Client: The target is a CdiI immunity protein domain-containing protein from Streptomycetaceae, possibly just one domain of it: MRGCDVPYHLRFFFEYGVDHTPLWPGPPAAPDVDSPYGSPCELERLPISPAIRAELERLCAWYQSSLDWDYPPDPSPWPAEQWELFGQQADAVLETLRHELGDGWVVMDLRKPS

The starting design is a minibinder of 79 residues: SIKEKYKKYIKDWLIANGLSNKIPELVKQIEEIYDIIKEGVEKKADLGDLKQDLLDKYPEIPETFISIIILDVIKEHNQ

The predicted pose of the binder on its target:
């Protein structure tokens, strides 16, 4: 049930402690994707290729290393160049994701400015 | 407890940044933030909306603190 009337929405952002998906349900959310309370979308439930799933998972796992887990109030261990590289790769995967999902989906980029 | 952990974290952060005079105010804000997050998690609120509301209401609290409090409360709730 997609593509004709109202597209399903996904929100795109990375979150500490969520190391496997950067996608969160709309509104409106697709059936079977997630709970109404903003649980992240499990990537295997989305109509996306294994290649995109793997890249999203890789970026989520990589993002976790941007926090000092031994003492979170410390500055990020990522230098500015690493933030820039991450952002470039996140931009690339977002473009491919939008292309794969097609007209039935709107992916809202809600990442904070770097 | 989670609440006491983050009260200590905000004190440490304020001292490190030369803002010790703000300790009473921001410790109180951390207590309020924890209570809001705990209630929101229990009521299954949208976590993205919750985080954004907290960032808007408490602009002096670093975003990282809000993120890791939410994470800790979720972990505790799921146990």
């Amino acid at each position: 049930m997609r593509g004709c009337d109202v597209p399903y929405h996904l929100r795109f952002f990375f979150e500490y402690g969520v190391d496997h998906t950067p996608l969160w349900p709309g509104p409106p959310a697709a059936p079977d994707v997630d709970s109404p309370y903003g649980s992240p979308c499990e990537l295997e439930r989305l109509p996306i290729s294994p290649a995109i799933r793997a890249e999203l998972e890789r970026l989520c796992a990589w993002y976790q290393s941007s926090l000092d887990w031994d003492y979170p109030p410390d500055p990020s261990p990522w230098p500015a160049e690493q933030w820039e590289l991450f952002g470039q790769q996140a931009d690339a995967v977002l473009e491919t994701l939008r292309h794969e999902l097609g007209d039935g989906w709107v992916v809202m980029d809600l990442r904070k400015p770097s | 407890s989670i609440k006491e952990k983050y009260k200590k974290y905000i004190k440490d952060w304020l001292i490190a940044n030369g803002l010790s005079n703000k300790i009473p105010e921001l410790v109180k804000q951390i207590e309020e933030i924890y209570d809001i997050i705990k209630e929101g998690v229990e009521k299954k609120a949208d976590l993205g909306d919750l985080k954004q509301d907290l960032l808007d209401k408490y602009p002096e609290i670093p975003e990282t603190f809000i993120s890791i409090i939410i994470l800790d409360v979720i972990k505790e709730h799921n146990q």

What is the site like?

Consultant: It is mostly loops. The target offers charges at R11, on a strand, and at E15. Around them lie aromatic and aliphatic residues, including F13, Y16, Y37, L110 and a stretch from L67 to P73. The starting design has no reliably predicted placement on the target. All structures and outcomes here come from computation, and none from measurement.

Client: What does I68L do, in binder helix 4?

Consultant: It ranks far better and becomes the incumbent. The binder now takes a defined position, with L68 against the target's L67, W69 and P72. Leucine is the same size as isoleucine but branches farther from the backbone, so the gain probably comes from fitting the shape of this nonpolar patch.

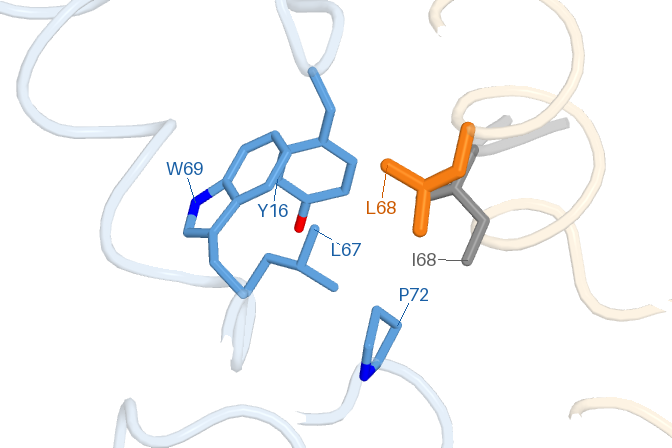
I68L is shown with the old side chain in gray, the new one in orange, and target residues Y16, L67, W69 and P72 in blue. Here and below, any dashes link polar atoms that lie close in one sampled model; the discussion ignores those that don't recur across predictions.

Client: And L71W, a turn along that helix?

Consultant: That mutant ranks far worse. The binder's L71 rests on target G17 and W69, whereas with tryptophan the complex is no longer predicted with confidence. Glycine lets a neighbor come close to the backbone, and there may be no room for a large, rigid ring.

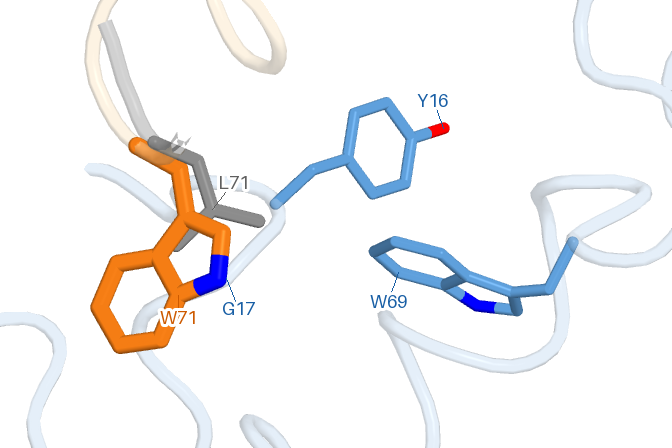
L71W is shown with target Y16, G17 and W69.

Client: How does S67K fare, also in helix 4?

Consultant: It ranks far worse. The binder's S67 donates a hydrogen bond to target E15, and the lysine mutant has no dependable placement. A positive charge might seem a natural partner for glutamate, but lysine is probably too long for a spot where a short hydroxyl already reaches.

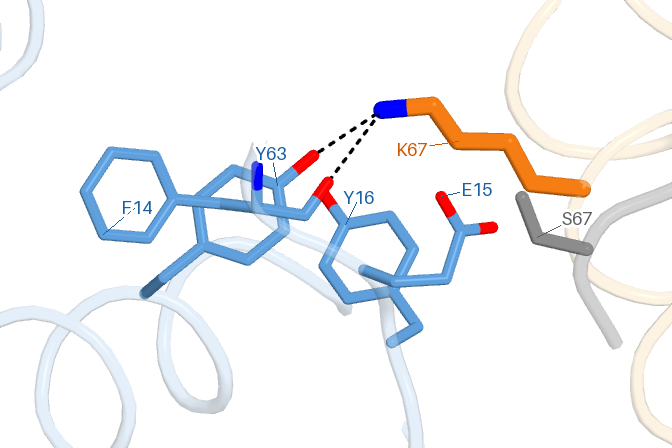
S67K is shown with target F14, E15, Y16 and Y63.

Client: What about L68F?

Consultant: Phenylalanine ranks far worse than leucine. The fit against target L67, W69 and P72 gives way to an uncertain binding mode. Both residues are hydrophobic, so the likely problem is the size and flatness of the ring.

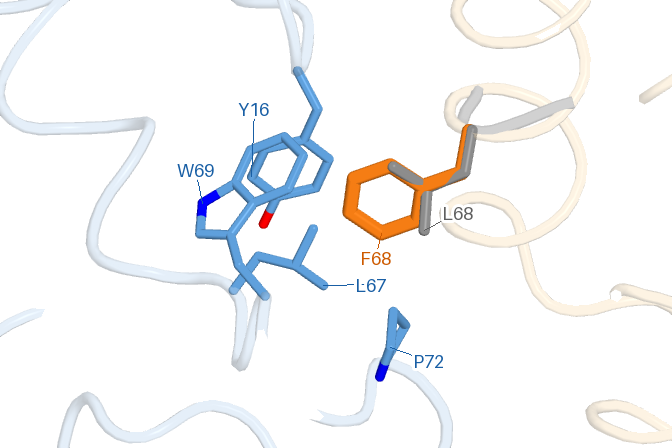
L68F is laid onto the earlier design's pose, beside target Y16, L67, W69 and P72.

Client: What happens with D46Q, in the binder loop before helix 3?

Consultant: It ranks worse. D46 forms a salt bridge with target R11, while glutamine only grazes target P25 and G38. A neutral amide can still make hydrogen bonds but cannot balance the arginine's charge, which plausibly accounts for the drop.

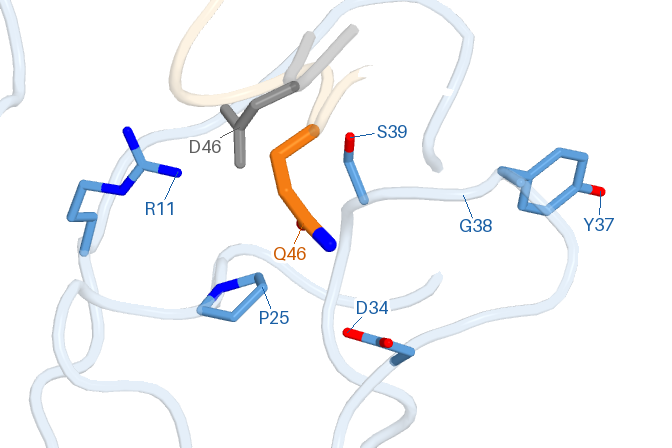
D46Q is shown with target residues including R11, P25 and G38.

Client: Back in helix 4, how does L71H compare?

Consultant: It ranks far worse than the incumbent. Histidine keeps leucine's contact with target G17 but loses W69. Elsewhere, binder D12 stops leaning on target Y71, and binder E63 comes close to the similarly charged target E15. The polar ring seems a poor substitute for leucine and may unsettle the wider interface.

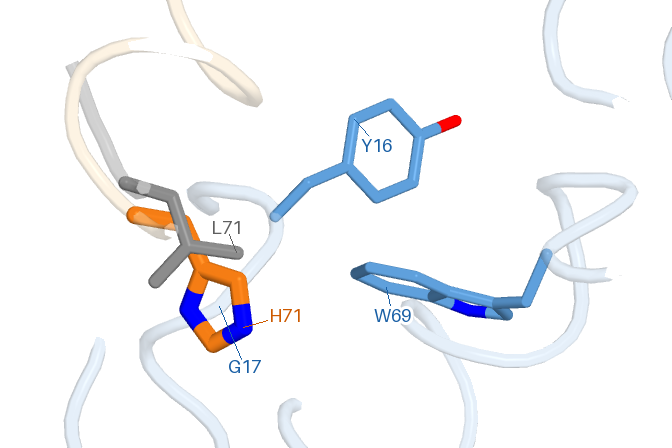
L71H is shown with target Y16, G17 and W69.

Client: And K51H, in helix 3?

Consultant: The ranking is about the same, so K51 stays. Lysine makes a salt bridge with target E15; histidine instead hydrogen-bonds to E15 and lies against both it and target F13. Binder D56 gains a salt bridge with target K112, and binder F65 reaches target P72, but binder E63 leaves K112 and nears the negative E15. These gains and losses may cancel.

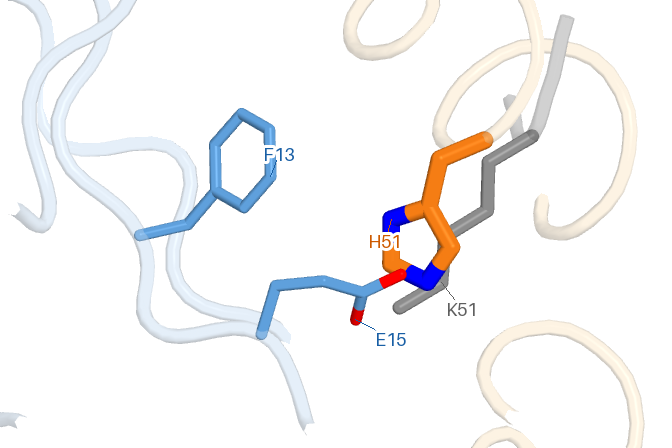
K51H is shown with target F13 and E15.

Client: What does L71S do?

Consultant: Serine ranks far worse. Where leucine covers target G17 and W69, this mutant yields no trustworthy arrangement of the complex. A small polar side chain presumably leaves that surface uncovered.

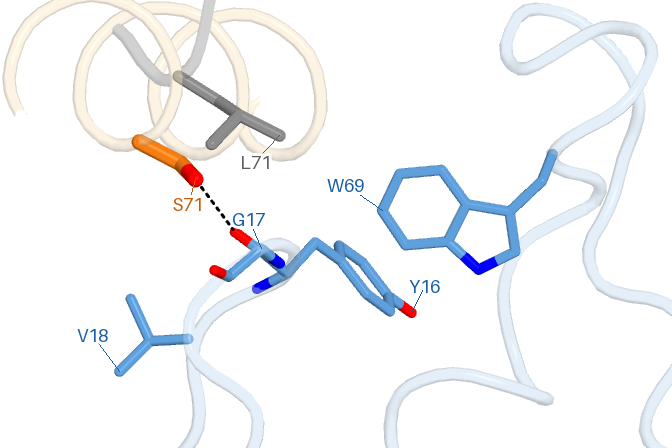
L71S is shown with target Y16, G17, V18 and W69.

Client: How about E63A, in helix 4?

Consultant: It ranks roughly level and is not kept. The binder's E63 lies against target K112, while alanine has no lasting partner, and the packing of binder D12 on target Y71 also goes. Neither contact appears essential, which suggests that losing the D12 contact is not the main trouble with L71H.

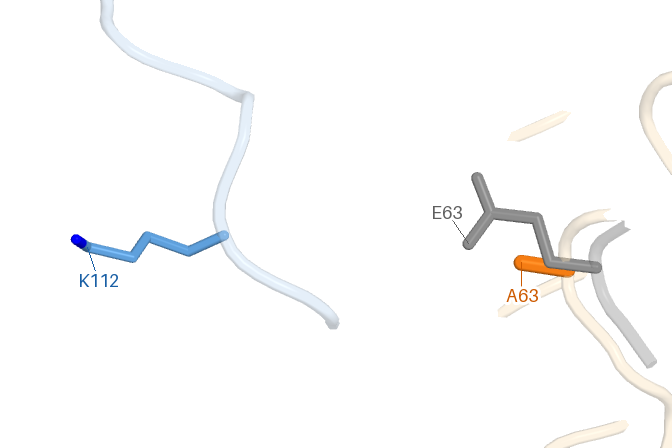
E63A is shown with target K112.

Client: And L71M?

Consultant: This one ranks worse. Methionine still meets target W69 but lets go of G17, and binder D12 again comes off target Y71. The penalty is smaller than for tryptophan, histidine or serine. I infer that a medium aliphatic chain partly suits the position, while leucine's branched tip helps it span both target residues.

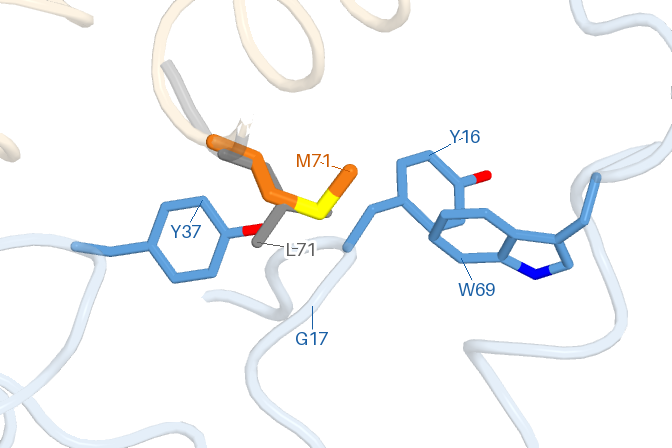
L71M is shown with target Y16, G17, Y37 and W69.

Client: Over in helix 1, what comes of Y9V?

Consultant: The mutant ranks far worse. The binder's Y9 lies across target Y71, P72 and P73, and with valine the binder's position becomes uncertain. Aromatic rings stack well against prolines, and valine is probably too short to replace that broad contact.

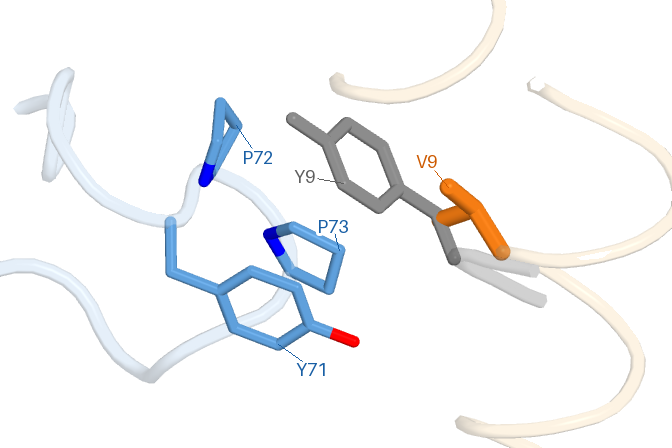
Y9V is shown with target Y71, P72 and P73.

Client: What about G48A, in helix 3?

Consultant: It ranks better, so the incumbent now carries I68L+G48A. Glycine only brushes target R11 and F13, whereas alanine's methyl group settles on F13. Alanine also favors a helix more than glycine does, and either effect could contribute.

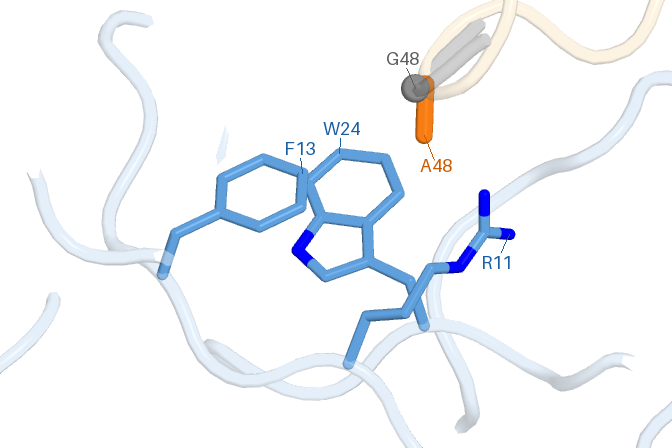
G48A is shown with target R11, F13 and W24.

Client: And next door, L47I?

Consultant: There is little change in rank, and L47 stays. Leucine is in faint contact with target Y37 and G38, and isoleucine with G38 alone. With so little side-chain contact, branching seems to matter little here.

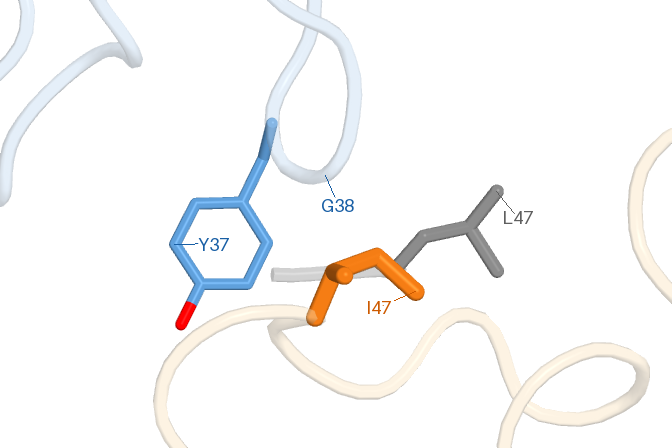
L47I is shown with target Y37 and G38.

Client: How does L68I do on this incumbent?

Consultant: It ranks far worse. The restored isoleucine reaches only target P72, giving up the contacts that leucine makes with target L67 and W69. This supports the idea that the patch selects for shape, and having A48 in the binder does not make up for the loss.

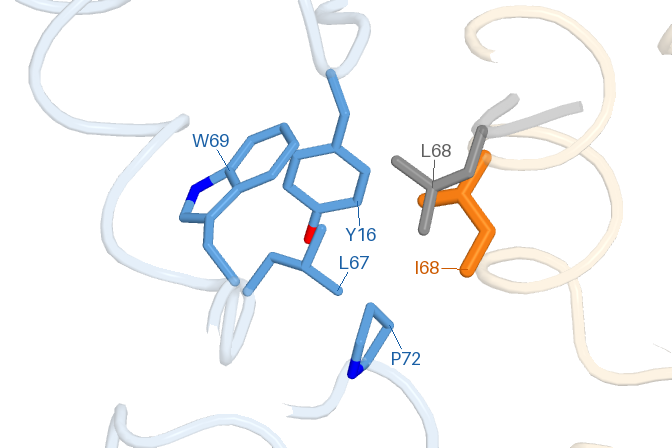
L68I is shown with target Y16, L67, W69 and P72.

Client: What does F65I do, in helix 4?

Consultant: That also ranks far worse. The binder's F65 sits against target P73, but isoleucine holds no consistent contact with the target. As with binder Y9, an aromatic ring seems to reach this proline-rich loop where a shorter, branched side chain cannot.

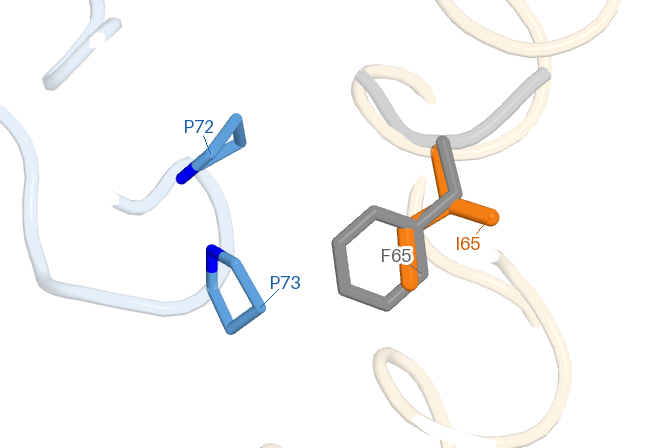
F65I is shown with target P72 and P73.

Client: And Q52F, in helix 3?

Consultant: It ranks far better and joins I68L+G48A in the incumbent. Glutamine has no stable partner on the target, while phenylalanine nestles against target F13 and L110. The ring probably buries nonpolar surface that was going unused, extending the patch that binder A48 touches.

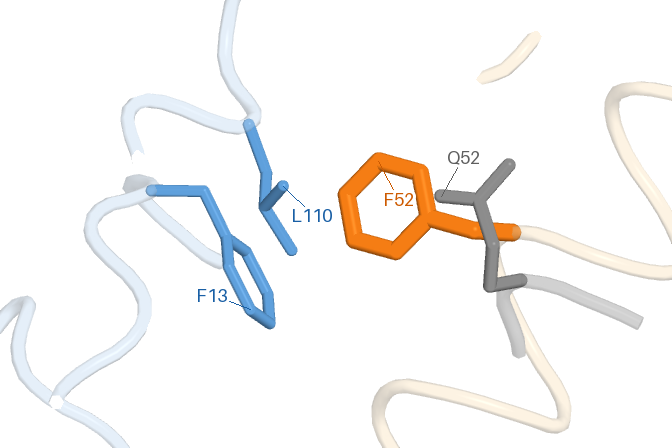
Q52F is shown with target F13 and L110.

Client: How does K8N fare, in helix 1?

Consultant: It ranks about even with the incumbent, which keeps K8. Lysine hydrogen-bonds to target Y71, and the shorter asparagine makes no persistent contact. That hydrogen bond apparently adds little, perhaps because water can satisfy the same groups.

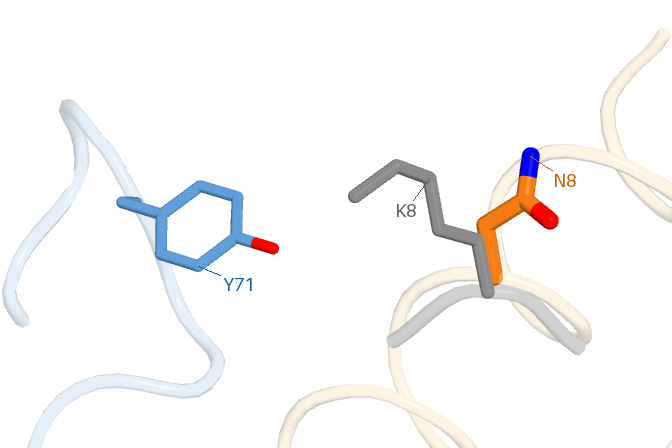
K8N is shown with target Y71.

Client: Which design comes out best overall?

Consultant: The one with G48A+Q52F+I68L, which ranks far better than the start and has a confidently predicted interface. Its sequence is: SIKEKYKKYIKDWLIANGLSNKIPELVKQIEEIYDIIKEGVEKKADLADLKFDLLDKYPEIPETFISLIILDVIKEHNQ

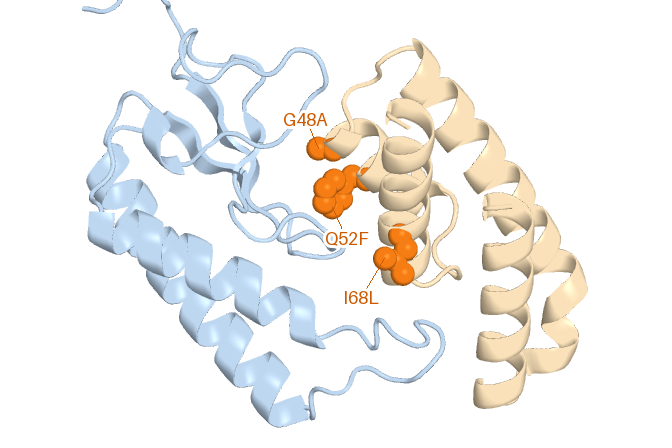
The whole final complex is shown with the target in pale blue, the binder in pale orange, and the side chains changed by G48A+Q52F+I68L as orange spheres.

Client: So what does this target want from a binder?

Consultant: The predictions favor closely fitted nonpolar contacts. On binder helix 4, that means leucine at 68 for target L67, W69 and P72, and leucine at 71 for target G17 and W69. Aromatic rings at binder positions 9 and 65 cover target P72 and P73. On helix 3, alanine at 48 and phenylalanine at 52 share target F13, with the ring also reaching target L110.

Among polar contacts, they favor a negative charge at binder position 46 for target R11, and a small hydrogen-bond donor at 67 for target E15. Binder position 51 can meet E15 with either lysine or histidine. The best design also pairs binder D49 with target R11, and sets binder W13, K44 and T64 against target P73, Y37 and Y16 respectively, though no mutant tests these. Binder positions 8, 47 and 63 tolerate the substitutions tried; in the best design, L47 bonds to target Y37 through its backbone.

The predictions argue against isoleucine or phenylalanine at binder position 68, and against bulky, polar or unbranched replacements at 71. They also disfavor trading the rings at 9 and 65 for shorter branched chains, putting lysine at 67, or removing the charge at 46.